Editing an antibody against an antibiotic biosynthesis monooxygenase

The target is an antibiotic biosynthesis monooxygenase from Roseobacteraceae.

Target sequence (residues written without a prefix): MAVLVIAELKTAYERRDTLLEFVQTLAAHSRAEPGCLSYRPMLDVDQAGTIVIVEKWQSAAALEAHGQTAHMADFKAELGGVEVSIETFDIANPS

Starting antibody Fv and first template (heavy chain H: and light chain L:, each numbered sequentially): VH: EVQLVESGGGLVQPGGSLRLSCAASGFTINKYAIHWVRQAPGKGLEWVGLIILYDGSTIYDPKFQDRATISADNSKNTAYLQMNSLRAEDTAVYYCARPRFFRFAYWGQGTLVTVSS VL: DIQMTQSPSSLSASVGDRVTITCRASRDIYSELNWYQQKPGKAPKVLIYYASSLQEGVPSRFSGSGSGTDYTLTISSLQPEDFATYYCLQAYEVHETFGQGTKVEIK

All structures and binding outcomes here are computer predictions, not measurements.

Q: What does H:F101N do in CDR-H3?

A: Predicted binding is essentially unchanged, and the template stays. The phenylalanine rests against target E21 and F22, whereas asparagine only grazes F22. Meanwhile H:F102 reaches F22 and H:D55 forms a salt bridge with target K76, which may offset the loss.

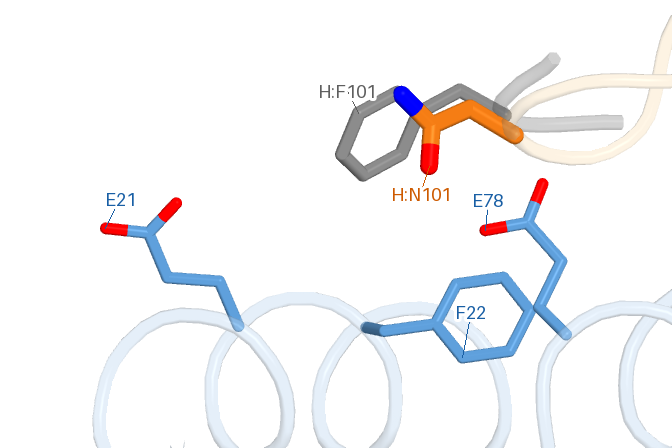
H:F101N beside target E21, F22 and E78, with the old side chain gray, the new one orange and the target blue. The close-ups each come from a single predicted structure, whose polar contacts are dashed; the text goes by what most predictions agree on, which may be fewer bonds.

Q: What about L:Y30Q in CDR-L1?

A: It is predicted to weaken binding greatly and is dropped. The tyrosine lies against P34 in a target loop, and with glutamine the complex cannot be modelled reliably. A flat ring probably suits proline better than a flexible amide does.

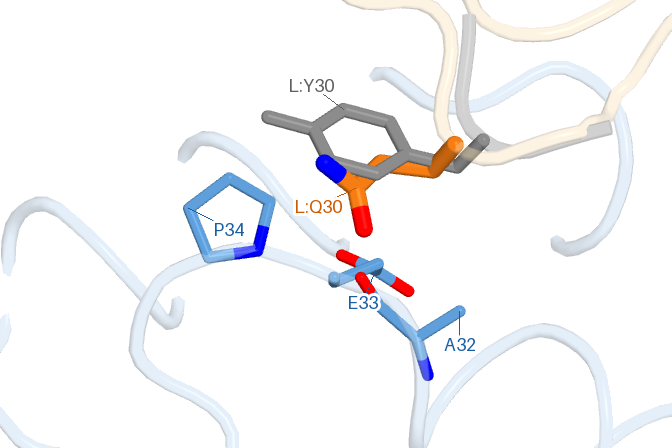
L:Y30Q near target A32, E33 and P34.

Q: How does L:Y92T fare in CDR-L3?

A: A large weakening of binding is predicted, so the tyrosine stays. It contacts target T69 and makes a backbone-to-backbone hydrogen bond with A70. Threonine could in principle keep that bond, yet no dependable pose emerges, suggesting that the side chain matters too.

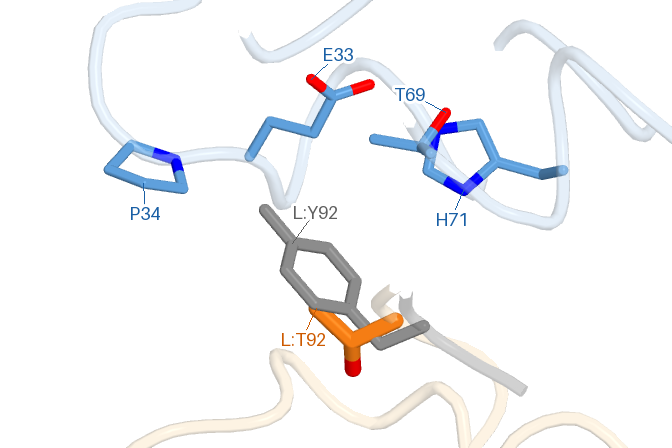
L:Y92T near target E33, P34, T69 and H71.

Q: What happens with H:N30R + L:E96Q, in CDR-H1 and CDR-L3?

A: The pair is predicted to strengthen binding and becomes the template. L:E96 sits against target A70, close to the like charge of D74. Glutamine keeps the contact without the charge. H:R30 brushes A77, where asparagine had no lasting contact. H:H35 now hydrogen-bonds to D74 and H:F102 extends to F22 and F75, although H:I52 loses K76 and H:Y54 loses L79. Relief of repulsion is a plausible cause, but neither edit is tested alone.

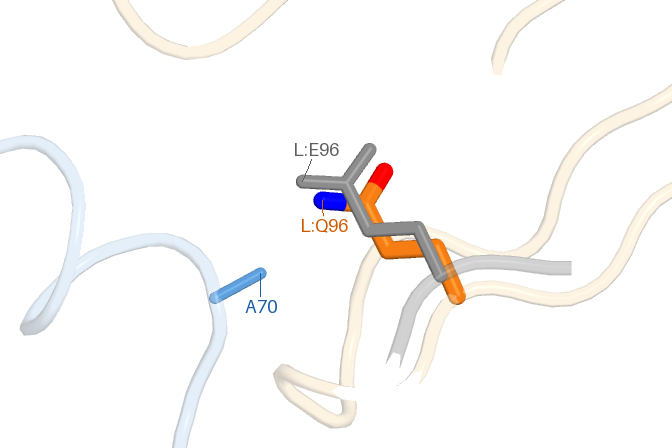
L:E96Q beside target A70.

Q: And H:Y32Q + L:Y92R, in CDR-H1 and CDR-L3?

A: Together they are predicted to weaken binding sharply, and both are discarded. H:Y32 leans on target E78, while glutamine only skims A77. L:R92 keeps the backbone bond to A70 but trades T69 for E33, and the H:H35 bond to D74 disappears. Either lost ring could be responsible.

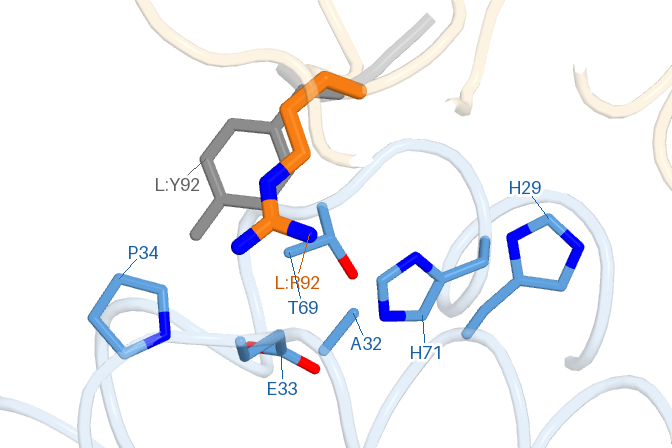
L:Y92R amid target H29, E33, T69 and H71.

Q: What comes of H:R100K in CDR-H3?

A: It is predicted to weaken binding, so arginine remains. Arginine just reaches target E78, while the shorter lysine holds no contact. The charge is the same, so reach or shape may matter, though so faint a contact explains little.

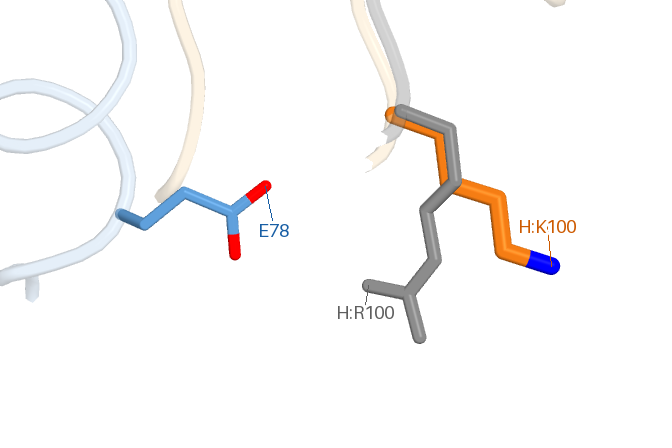
H:R100K near target E78.

Q: What about H:Y54L + H:F102E, in CDR-H2 and CDR-H3?

A: This design is predicted to weaken binding greatly and is set aside. H:L54 keeps the tyrosine's contact with target G80 and adds L79. H:F102 nestles between two target helices, among F22, T25, L26, H29, H71, D74 and F75, but glutamate retains only H29, with a hydrogen bond. The H:H35 bond to D74 also goes. An acid in this partly hydrophobic pocket, near D74, is the likelier culprit.

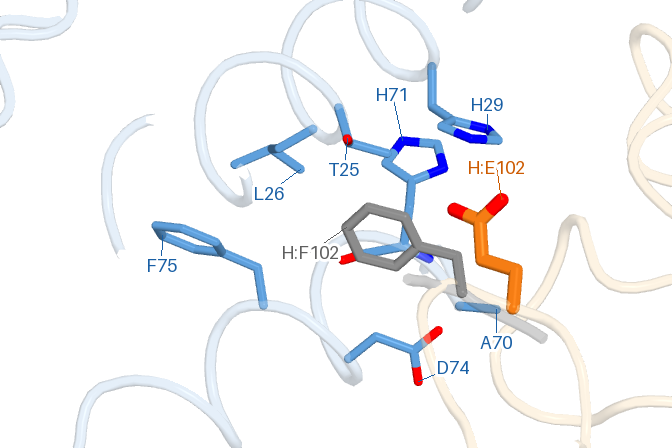
H:F102E among target L26, H29, H71, D74 and F75.

Q: How does H:F102W + L:Q96Y do?

A: Binding is predicted to weaken severely, and neither edit is kept. No trustworthy pose is found. Larger side chains in the pocket and against target A70 may crowd the interface, though their effects cannot be separated.

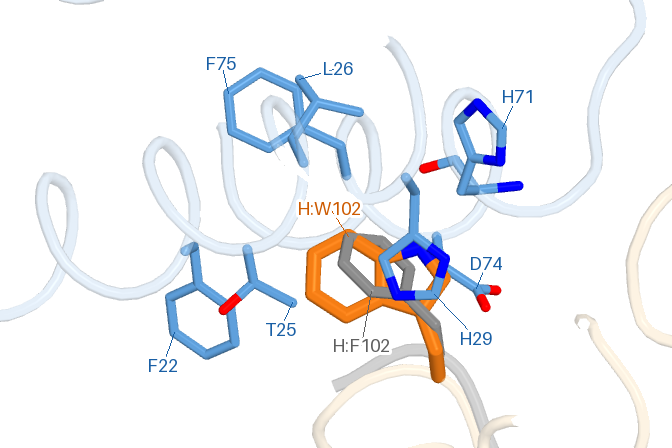
H:F102W among target F22, L26, H29, H71 and F75.

Q: What does H:F102L + L:Q96L do at the same positions?

A: The pair is predicted to weaken binding, leaving the template as it is. H:L102 touches target H29, A70, H71 and D74 but loses F22, T25, L26 and F75, while L:L96 hardly meets A70. The H:F101 backbone gains a hydrogen bond to D74 as H:H35 loses its own. Leucine is hydrophobic but seems too small for the pocket.

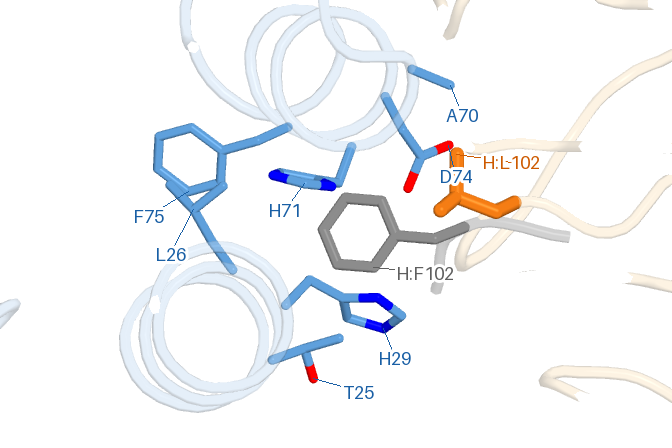
H:F102L among target H29, A70, H71 and D74.

Q: What about H:F102Q?

A: The prediction is that it weakens binding greatly, and it is dropped. The complex no longer settles into a credible pose. A neutral polar side chain apparently cannot replace the ring against target F22, L26 and F75.

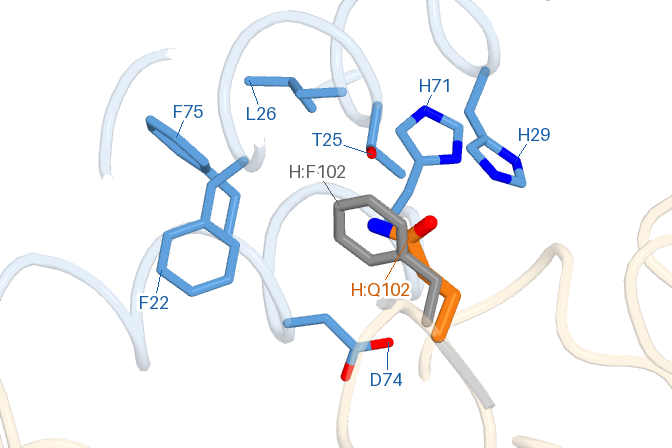
H:F102Q among target F22, L26, H29 and F75.

Q: What happens with H:F102Y + L:Y50N, the latter in CDR-L2?

A: These edits are predicted to weaken binding sharply and are not carried forward. H:Y102 keeps most pocket contacts and hydrogen-bonds to the backbone of target F22, while its own backbone bonds to D74. It loses F75, and H:H35 lets go of D74. L:Y50 rests on target H29, which asparagine scarcely reaches. Either the added hydroxyl or the missing light-chain ring could be costly.

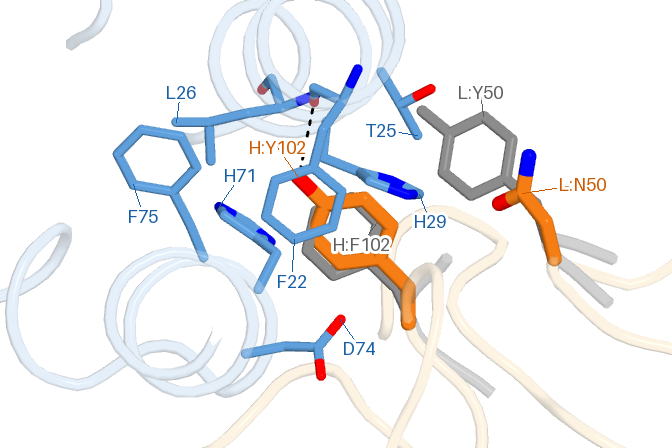
H:F102Y + L:Y50N around target F22, H29, H71 and D74.

Q: How does H:F102L fare alone?

A: It is predicted to weaken binding greatly, so phenylalanine stays. Leucine keeps target T25, H29, H71 and D74 but misses the hydrophobic F22, L26 and F75. A backbone bond to D74 appears as the H:H35 bond vanishes. The milder loss alongside L:Q96L hints that the light-chain edit partly compensates there.

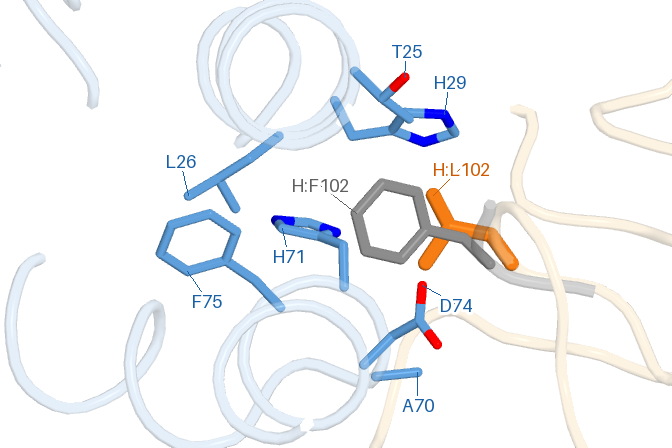
H:F102L among target T25, H29, H71 and D74.

Q: What does H:A33Y do in CDR-H1?

A: A steep weakening of binding is predicted, and the edit is discarded. Alanine lightly touches target D74 and A77, and tyrosine yields no reliable complex. There is probably no room for a ring so close to this helix.

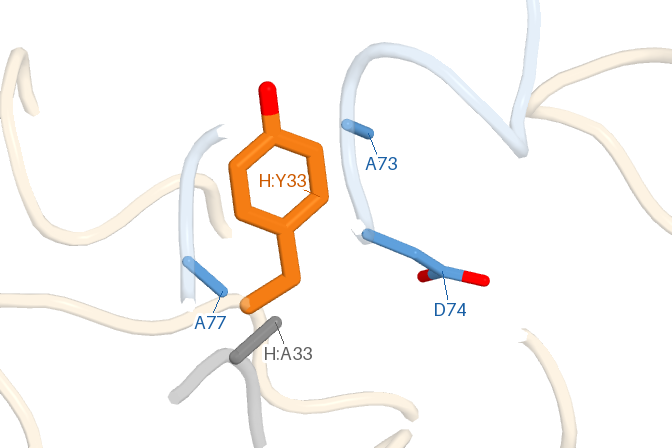
H:A33Y facing target A73, D74 and A77.

Q: And H:L53P in CDR-H2?

A: It is predicted to strengthen binding and joins the template. Neither leucine nor proline has a lasting target contact, and the only new feature puts H:K31 near the like charge of target R15. The contacts therefore do not explain the gain. Proline may steady the loop by restricting its backbone.

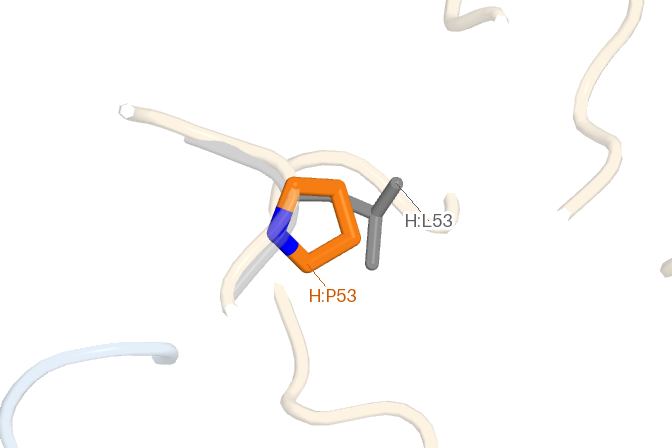
H:L53P, with no target residue close enough to draw.

Q: What comes of H:A33L + H:S57R, in CDR-H1 and CDR-H2?

A: The design is predicted to weaken binding greatly and is dropped. No convincing pose remains. H:S57 has no regular target contact to lose, whereas H:A33 sits by D74 and A77. Crowding by leucine would fit the tyrosine result, though arginine may contribute.

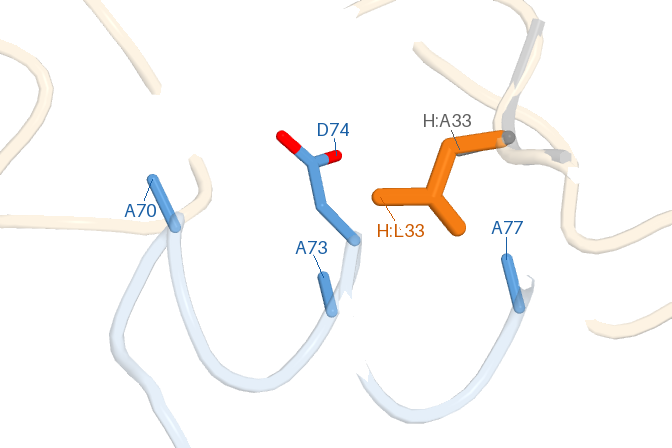
H:A33L, overlaid on the template's pose, by target A70, A73, D74 and A77.

Q: What about H:F102I?

A: Binding is predicted to weaken sharply, and the template is unchanged. Isoleucine keeps target H29, H71 and D74, with a backbone bond to D74, but gives up F22, T25, L26 and F75. The H:H35 bond is lost again. Like leucine, it seems to lack the ring's reach.

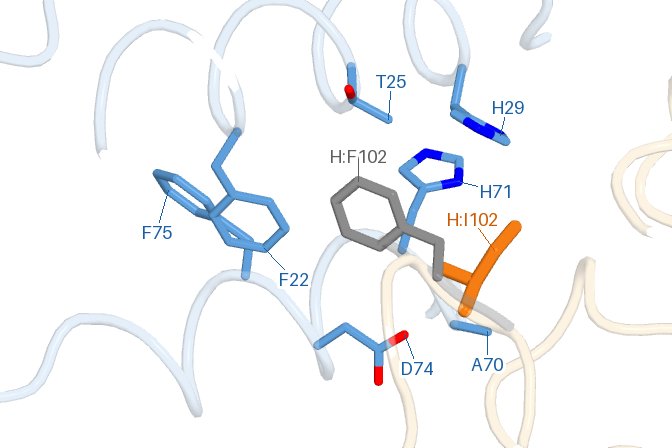
H:F102I among target F22, H29, H71, D74 and F75.

Q: How does H:P99V + H:F101M do in CDR-H3?

A: The pair is predicted to weaken binding and is not kept. Valine still meets target D74, and methionine still covers E21, F22 and T25, so the contacts offer no explanation. Since H:F101 earlier tolerated asparagine, losing proline's rigidity is a possible but untested cause.

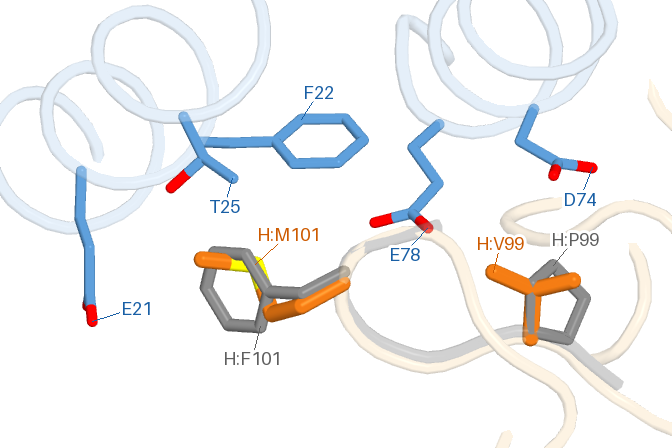
H:P99V + H:F101M near target E21, F22, T25 and D74.

Q: What does H:I52V do in CDR-H2?

A: It leaves predicted binding about level, and isoleucine stays. Isoleucine contacts target K76 and A77, while the shorter valine keeps only A77. The K76 contact appears dispensable.

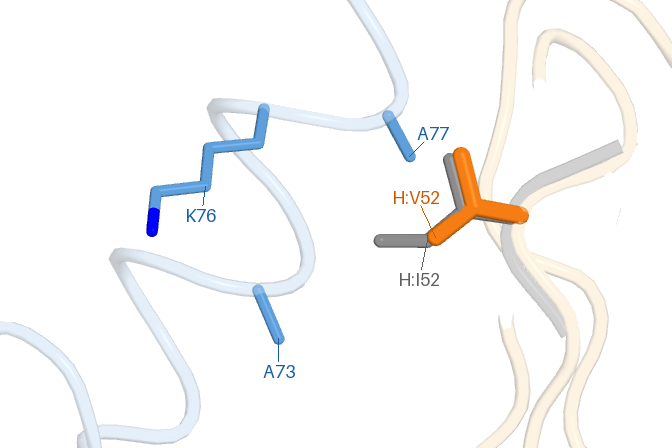
H:I52V beside target A73, K76 and A77.

Q: Which design is best overall?

A: The one carrying H:N30R + H:L53P + L:E96Q, which has a confidently modelled interface and is predicted to bind far more strongly than the start.

Its sequence: VH: EVQLVESGGGLVQPGGSLRLSCAASGFTIRKYAIHWVRQAPGKGLEWVGLIIPYDGSTIYDPKFQDRATISADNSKNTAYLQMNSLRAEDTAVYYCARPRFFRFAYWGQGTLVTVSS VL: DIQMTQSPSSLSASVGDRVTITCRASRDIYSELNWYQQKPGKAPKVLIYYASSLQEGVPSRFSGSGSGTDYTLTISSLQPEDFATYYCLQAYEVHQTFGQGTKVEIK

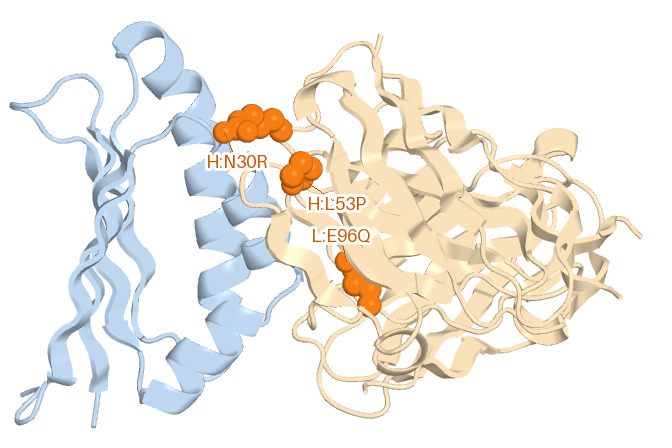
The final complex, with the target pale blue, the binder pale orange and the changed side chains as orange spheres.

Q: What does this target want from a binder?

A: The predictions favor phenylalanine at H:102, filling the pocket between two target helices and reaching F22, L26 and F75. Every replacement fares worse, although glutamate, tryptophan and tyrosine are tried only alongside other edits. They also favor tyrosines at L:30 and L:92, against the target loops at P34 and T69. The best design keeps H:Y32 on E78, and L:Y50 and the hydrogen-bonding L:E32 on target H29.

Near target D74, the favored arrangement is a neutral L:Q96, a small H:A33 and a hydrogen bond from H:H35. Arginine is preferred to lysine at H:100, and proline to leucine at H:53, while H:52 and H:101 each tolerate a smaller side chain. The predictions advise against bulk at H:33, polar or aliphatic substitutes at H:102, trimming the light-chain tyrosines and, more tentatively, negative charge beside D74.